Designing a minibinder against a phage GroES

The target was the GroES molecular chaperone protein from unclassified Caudoviricetes.

Target sequence: MSFKPVNTFVIVKRREEDAKSQGGIIISGSVDKNIFTVVAKNDLVSFVEPGDTVIINIREAAEIDDVHFAVDAKHIFTKVAK

Starting binder sequence: QDDDYEYRFEFNRESLLQILEENPDNPDEEADDYKEDFIDQVEESFSDLSDDDLDDLKSQVEDFVDDVKDEFRERLRARKAAS

Backbone model:
Amino acid sequence: MSFKPVNTFVIVKRREEDAKSQGGIIISGSVDKNIFTVVAKNDLVSFVEPGDTVIINIREAAEIDDVHFAVDAKHIFTKVAK
Amino acid sequence: QDDDYEYRFEFNRESLLQILEENPDNPDEEADDYKEDFIDQVEESFSDLSDDDLDDLKSQVEDFVDDVKDEFRERLRARKAAS
Repeated sequence: MSFKPVNTFVIVKRREEDAKSQGGIIISGSVDKNIFTVVAKNDLVSFVEPGDTVIINIREAAEIDDVHFAVDAKHIFTKVAK
Repeated sequence: QDDDYEYRFEFNRESLLQILEENPDNPDEEADDYKEDFIDQVEESFSDLSDDDLDDLKSQVEDFVDDVKDEFRERLRARKAAS
């Protein structure tokens, strides 16, 4: 299934925490962080590209399914690298 | 340890500028709300950072918001002078 955002909306996927680093020891504060990976955008969006890691204003995002969200590019706070 | 990030942040300057342009009546209030939302997400997303690193990141967010507010005010001043 491919996502095709409209206007300046961006499709992001909630980043799955590295379960191996939490395998036998669960750190509750680090599971299901609100960190997202960009999945899709249209040509009107220049700040991000698919594959980028971002922090978004989750209050402005629309849930598509359990892990995918649509958010207007203006509600992406920052890109995070490395 | 894999949980300790070396972070590089590229703050979305156009995000706040666009929000201020769309809601120009109370730019200080709008920017404060944006800052609170940004900091809340930073705290939730990076709760495993040291207190010092988290405080530094929050300070960077505050400086960023102030810089963008100043740019927005300069844009408004420039429009008034041109009219």

All structures here were generated by a model, and the effects on binding were predicted from those structures rather than measured.

The first design combined N12Q, D37F and F38M. The binder's N12 had hydrogen-bonded to the target backbone at A73, I76 and F77. D37 had formed a hydrogen bond with target N57 and a salt bridge with R59, and F38 had rested against target F77 and T78. The modelled interface deteriorated sharply. Q12 kept the backbone bond to F77 but lost those to A73 and I76, F37 lay against R59 and F77, and M38 kept the old neighbours. Trading polar bonds for nonpolar contact may have been costly, though no single edit could be blamed.

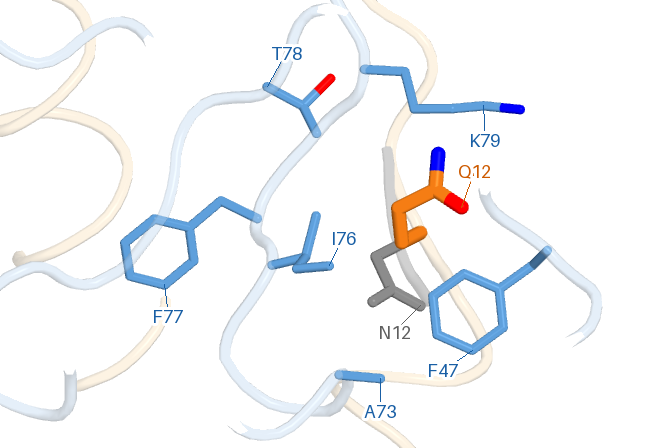
N12Q near target F47, A73 and I76 to K79, with the old side chain gray, the new one orange and target residues blue. Each close-up shows one of several predicted models, with close polar atoms joined by dashes; the description keeps to bonds found in a majority of the models.

E10L, F38I and Q41R were next applied to the starting binder. Its E10 had paired with the target backbone at T78 and K79 and made a salt bridge to K79, while F38 and Q41, on the second helix, had both touched target F77. This design ranked far lower. L10 preserved the backbone pairing without the salt bridge, I38 no longer reached target T78, and R41 met target I55 and F77. A smaller, branched residue at 38 and a charge beside nonpolar side chains were both plausible causes.

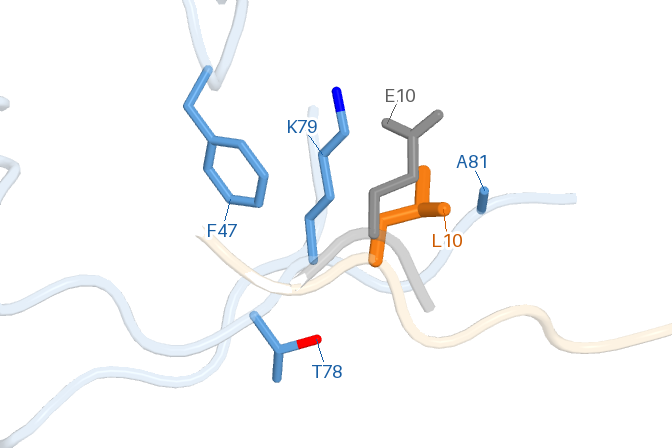
E10L beside target F47, T78, K79 and A81.

The third design carried R8T, P24A and E30A. Of the old residues, only R8 had engaged the target, through a backbone hydrogen bond with A81. The ranking was essentially unchanged, and the starting binder remained the running best. T8 retained the bond and also leaned against A81. A bond between backbones needs no particular side chain, which probably explained the tolerance.

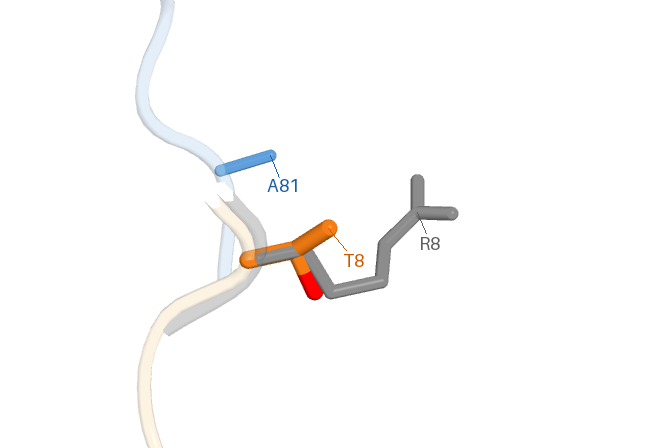
R8T next to target A81.

Y5H, Q18L and F38R followed. The binder's Y5 had made no lasting contact, Q18 had touched target K74, and F38 had covered target F77 and T78. The modelled interaction got much weaker. L18 lost K74, R38 reached only F77, and binder S45 lost its hydrogen bond to target N34. Putting a charged group where an aromatic ring had met F77 was a likely penalty, although it was not tested alone.

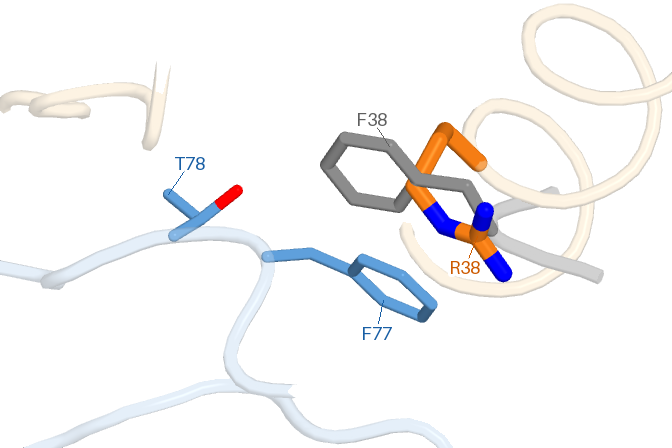
F38R with target F77 and T78.

The fifth design introduced E6P, E44I and S45A. The binder's E6 had only grazed target A81 and K82. E44 and S45 had both hydrogen-bonded to target N34, and S45 had also touched I35. The modelled interface improved, and all three edits entered the running best. P6 stayed peripheral, I44 lay against target K33, and A45 kept the contact with I35. Both old hydrogen bonds disappeared, while binder Q41 left target F77 and now bonded to N34 and touched I58. This target loop may suit nonpolar partners, since even lysine offers a long hydrocarbon stem. Alanine also favors a helix more than serine does, and proline may have stiffened the binder's loop.

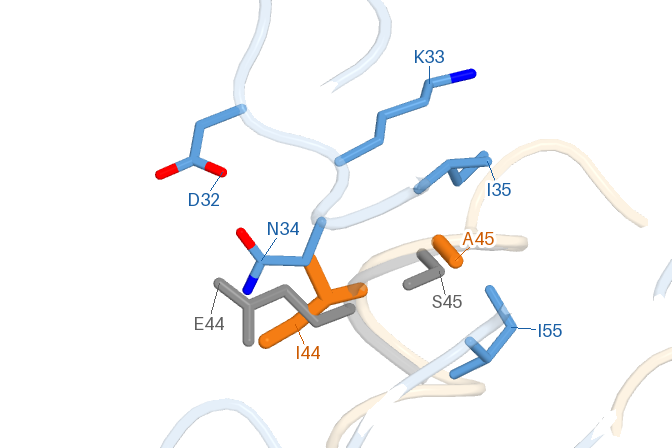
S45A and E44I beside target D32 to I35 and I55.

Q18M, F38L and Q41M were made on this new background, where Q18 had contacted target K74, F38 had met F77 and T78, and Q41 had engaged N34 and I58. The result ranked lower. M18 still touched K74, but L38 lost T78, and M41 exchanged its old partners for target I55 and F77. Leucine may have covered the surface less well than a flat ring, and methionine could not replace the glutamine's hydrogen bond.

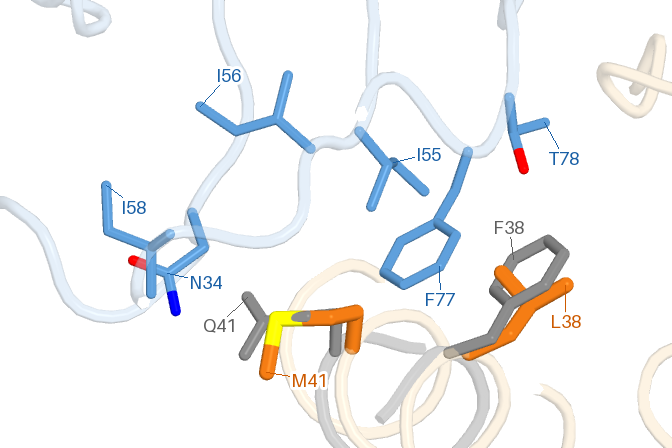
Q41M and F38L among target N34, I55, I56, I58, F77 and T78.

In the seventh design the edits were Y34L, D37E and A45D. The binder's Y34 had rested on target F77, D37 had engaged N57 and R59, and A45 had sat against I35. The modelled interaction weakened. L34 still met F77, and E37 kept the R59 salt bridge while losing N57. D45 touched target K33 through I35 and bonded to the backbone of N34, but binder Q41 lost its own bond to N34. Placing a carboxylate beside I35, or removing the ring at 34, may have outweighed the added contacts.

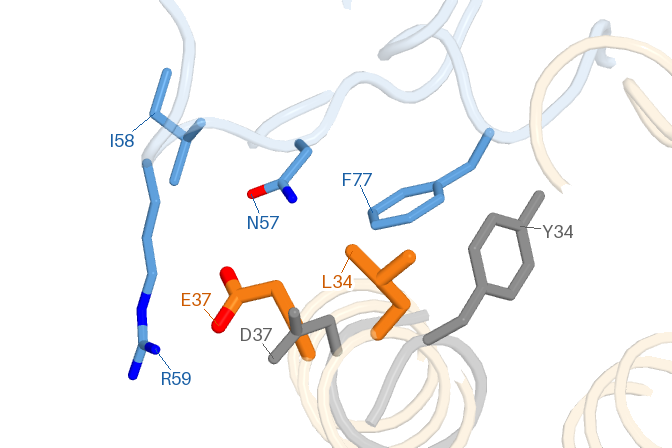
D37E and Y34L with target N57, I58, R59 and F77.

D37E appeared again, now with E10K and N12D. The edits affected the binder's salt bridges to target R59 and K79, along with the bonds from N12 to the target backbone. The modelled interface held about level, and the edits were not carried forward. K10 kept its backbone pairing without the salt bridge, D12 retained only contact with target F47, and E37 still paired with R59. The K79 salt bridge thus looked dispensable, and D37E seemed less likely to have caused the previous decline. The contacts did not explain why losing the bonds at 12 was tolerated.

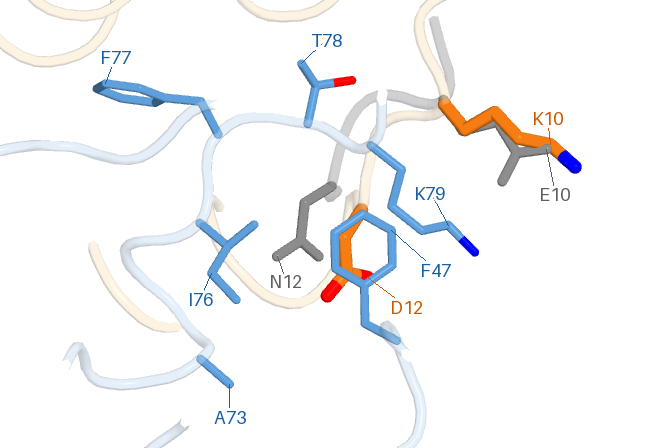
E10K and N12D near target F47, A73 and I76 to K79.

The ninth design joined F9L with D52A and E74R. The binder's F9 had lain against target V80, whereas D52 and E74, on its third helix, had no regular partner in the target. There was no appreciable change in rank, so the running best stood. L9 still contacted V80, suggesting that a smaller hydrophobic residue could serve in this setting.

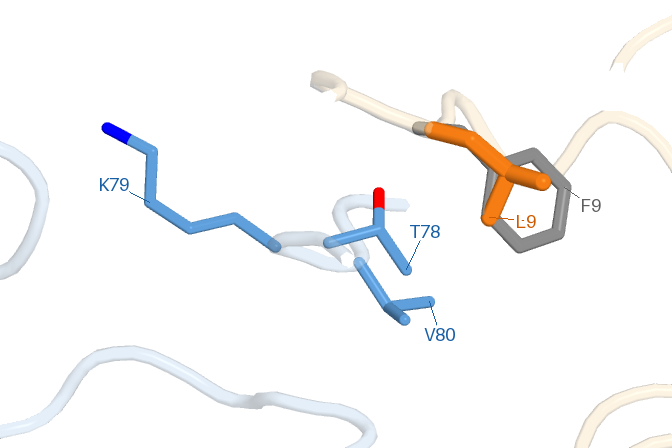
F9L alongside target T78, K79 and V80.

Next came E10K, F38Y and A45I. Beforehand, E10 had paired with target K79, F38 had touched F77 and T78, and A45 had met I35. The modelled interface deteriorated. Y38 kept the same neighbours and I45 extended to target N34 and I55, but binder Q41, I44 and F46 lost contact with target I58, K33 and V80, respectively. Since E10K had been tolerated earlier, suspicion fell on the other edits. Bulk at 45 may have displaced the helix, or the hydroxyl at 38 may have fitted poorly.

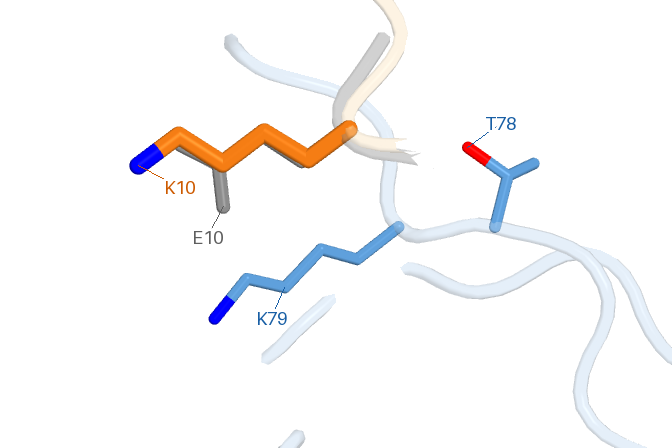
E10K opposite target T78 and K79.

The eleventh design contained E10T, P24A and D25G. The binder's E10 had made backbone bonds with target T78 and K79, plus its salt bridge, while loop residues P24 and D25 had made no consistent contact. The modelled interaction got stronger, and these three edits joined the running best. T10 kept the backbone bonds and still touched K79, without the charge pairing. Threonine favors strands and may have steadied this one. P24A had been part of a neutral design, but glycine at 25 could have eased the loop, so the credit remained shared.

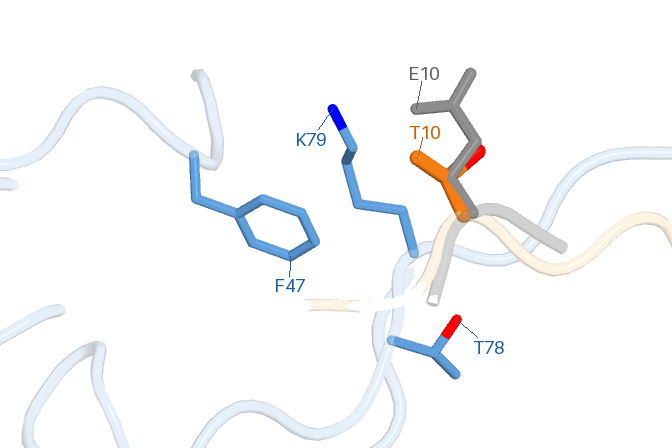
E10T with target F47, T78 and K79.

R8T, F11P and D51K were then tried. The binder's R8 had bonded to the backbone of target A81, F11 had only brushed F47, F77 and T78, and D51 had lacked a stable partner. This design ranked below the running best. T8 kept the bond, P11 remained a marginal contact, and K51 stayed out of the interface. Given the earlier tolerance of R8T, proline was the likelier cause, because it lacks a backbone NH and fits poorly within a strand.

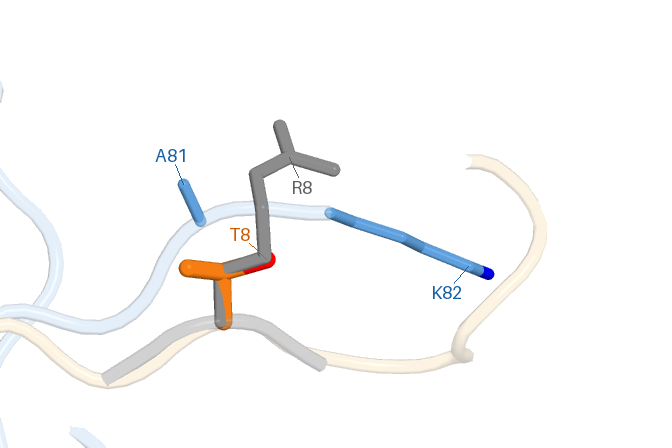
R8T near target A81 and K82.

The thirteenth design repeated R8T and F11P, this time with F9L. In the running best, F9 had lain against target T78 and V80. The modelled interaction was weaker. L9 merely skimmed the target strand, and binder D37 lost its hydrogen bond to target N57. Both designs containing F11P had now declined, which strengthened the case against proline, although the looser contact at 9 could have contributed.

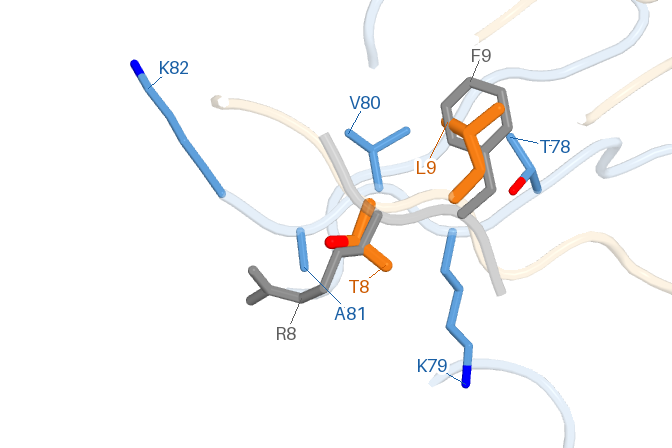
R8T and F9L along target T78 to K82.

Another design brought together Y7F, F11I and E14Q. The binder's Y7 had contacted target V80 and K82, F11 had been at the fringe of the interface, and E14 had made no persistent contact. A large deterioration of the modelled interface followed. F7 only grazed target V80 and A81, binder F9 lost V80, and I11 remained marginal. This end of the binder's strand seemed to have loosened, either through loss of the tyrosine hydroxyl or because F11 had supported the binder's own fold.

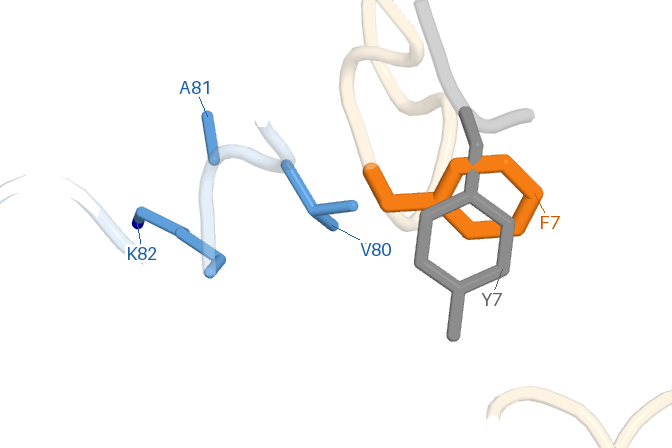
Y7F beside target V80, A81 and K82.

The fifteenth design made the edits F9L, T10E and Q41A. The binder's F9 had touched target T78 and V80, T10 had paired with T78 and K79, and Q41 had engaged N34 and I58. It ranked lower. E10 restored the K79 salt bridge, but L9 made only faint contact, and A41 met target F77 instead of the glutamine's partners. The salt bridge apparently could not make up for the other changes.

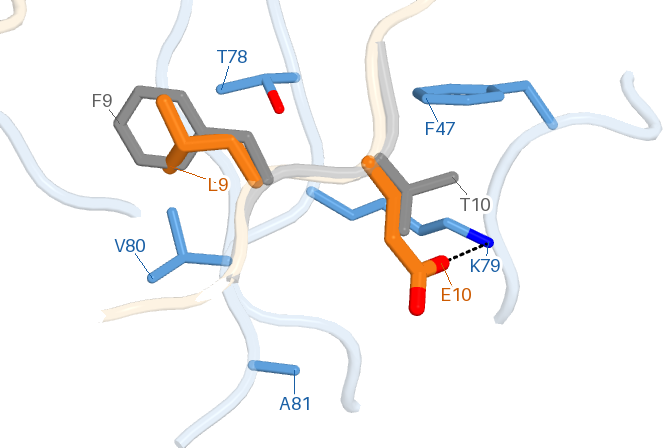
T10E and F9L with target F47 and T78 to A81.

D4E, Q18M and Q41L were tested together. The binder's D4 had lain outside the interface, Q18 had lightly brushed target K4, P5 and K74, and Q41 had held its bond to N34. Here the modelled interaction weakened. M18 settled against K74 and L41 against target I55 and F77, while the bond to N34 and that from binder D37 to target N57 disappeared. As with methionine and alanine, a nonpolar residue at 41 seemed a poor substitute for glutamine.

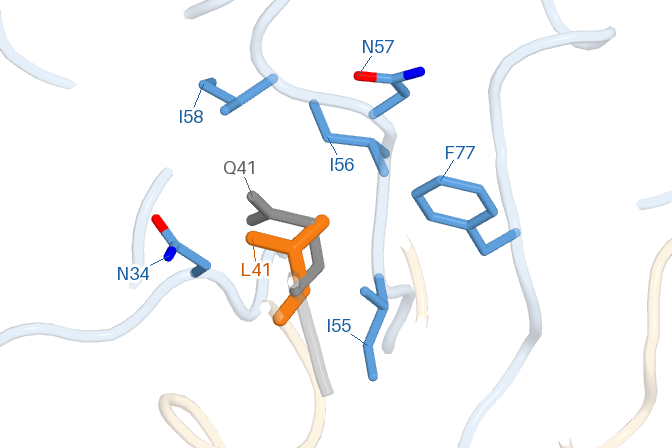
Q41L among target N34, I55 to I58 and F77.

The seventeenth design carried Y7W, R8E and N12I. The binder's Y7 had rested on target V80 and K82, R8 had paired with A81, and N12 had bonded to the backbone of A73, I76 and F77. The modelled interface deteriorated. W7 added contact with A81 and E8 kept the backbone pairing, but I12 gave up the hydrogen bonds and lay against target F47, I76 and T78. Aspartate had lost those bonds without a decline, so the trouble may have been a branched, nonpolar residue beside polar backbone, or the larger ring at 7.

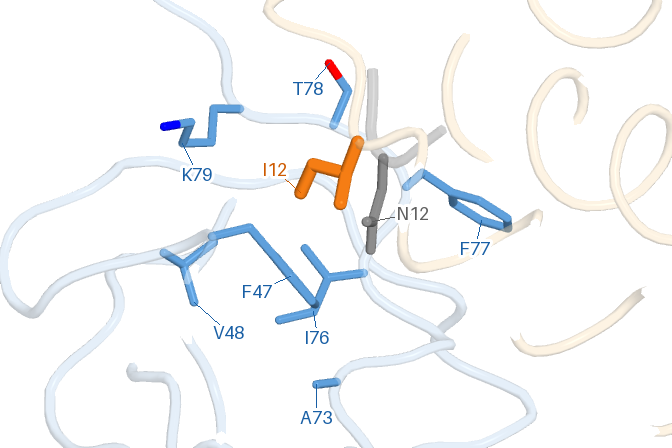
N12I near target F47, V48, A73 and I76 to K79.

The best design overall was the eleventh, carrying E6P, E10T, P24A, D25G, E44I and S45A. It ranked higher than the starting binder, and its interface was predicted with confidence.

Final binder sequence: QDDDYPYRFTFNRESLLQILEENAGNPDEEADDYKEDFIDQVEIAFSDLSDDDLDDLKSQVEDFVDDVKDEFRERLRARKAAS

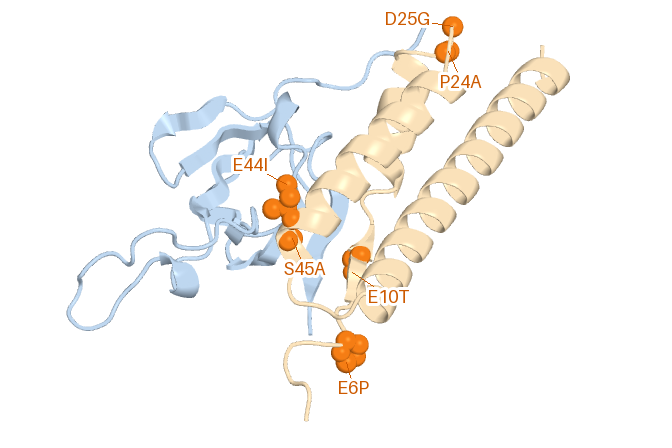
The final complex, with the target pale blue, the binder pale orange and side chains that differ from the start as orange spheres.

For this target, the predictions favored a binder strand, positions 8 to 10, paired with the target backbone from T78 to A81. Because edits always came in groups, the side-chain preferences remained inferences. They pointed to tyrosine at 7 and a hydrophobic residue, preferably phenylalanine, at 9 against target V80, followed by threonine at 10, phenylalanine at 11 and a small polar residue at 12. Position 8 tolerated threonine, and a salt bridge to target K79 was unnecessary.

On the binder's second helix, the predictions favored Y34 and F38 against target F77, an acidic residue at 37 facing R59, and glutamine at 41 near N34. Isoleucine at 44 and a small alanine at 45 suited the target loop from K33 to I35. Other contacts came from binder residues that were never edited: S15 and E22 with target K74, F46 with I55 and V80, and D48 with K33. The edits to avoid, going by these predictions, were replacing the binder's Y7, F11, F38 or Q41, putting proline within its strand, and adding bulk or charge at 45.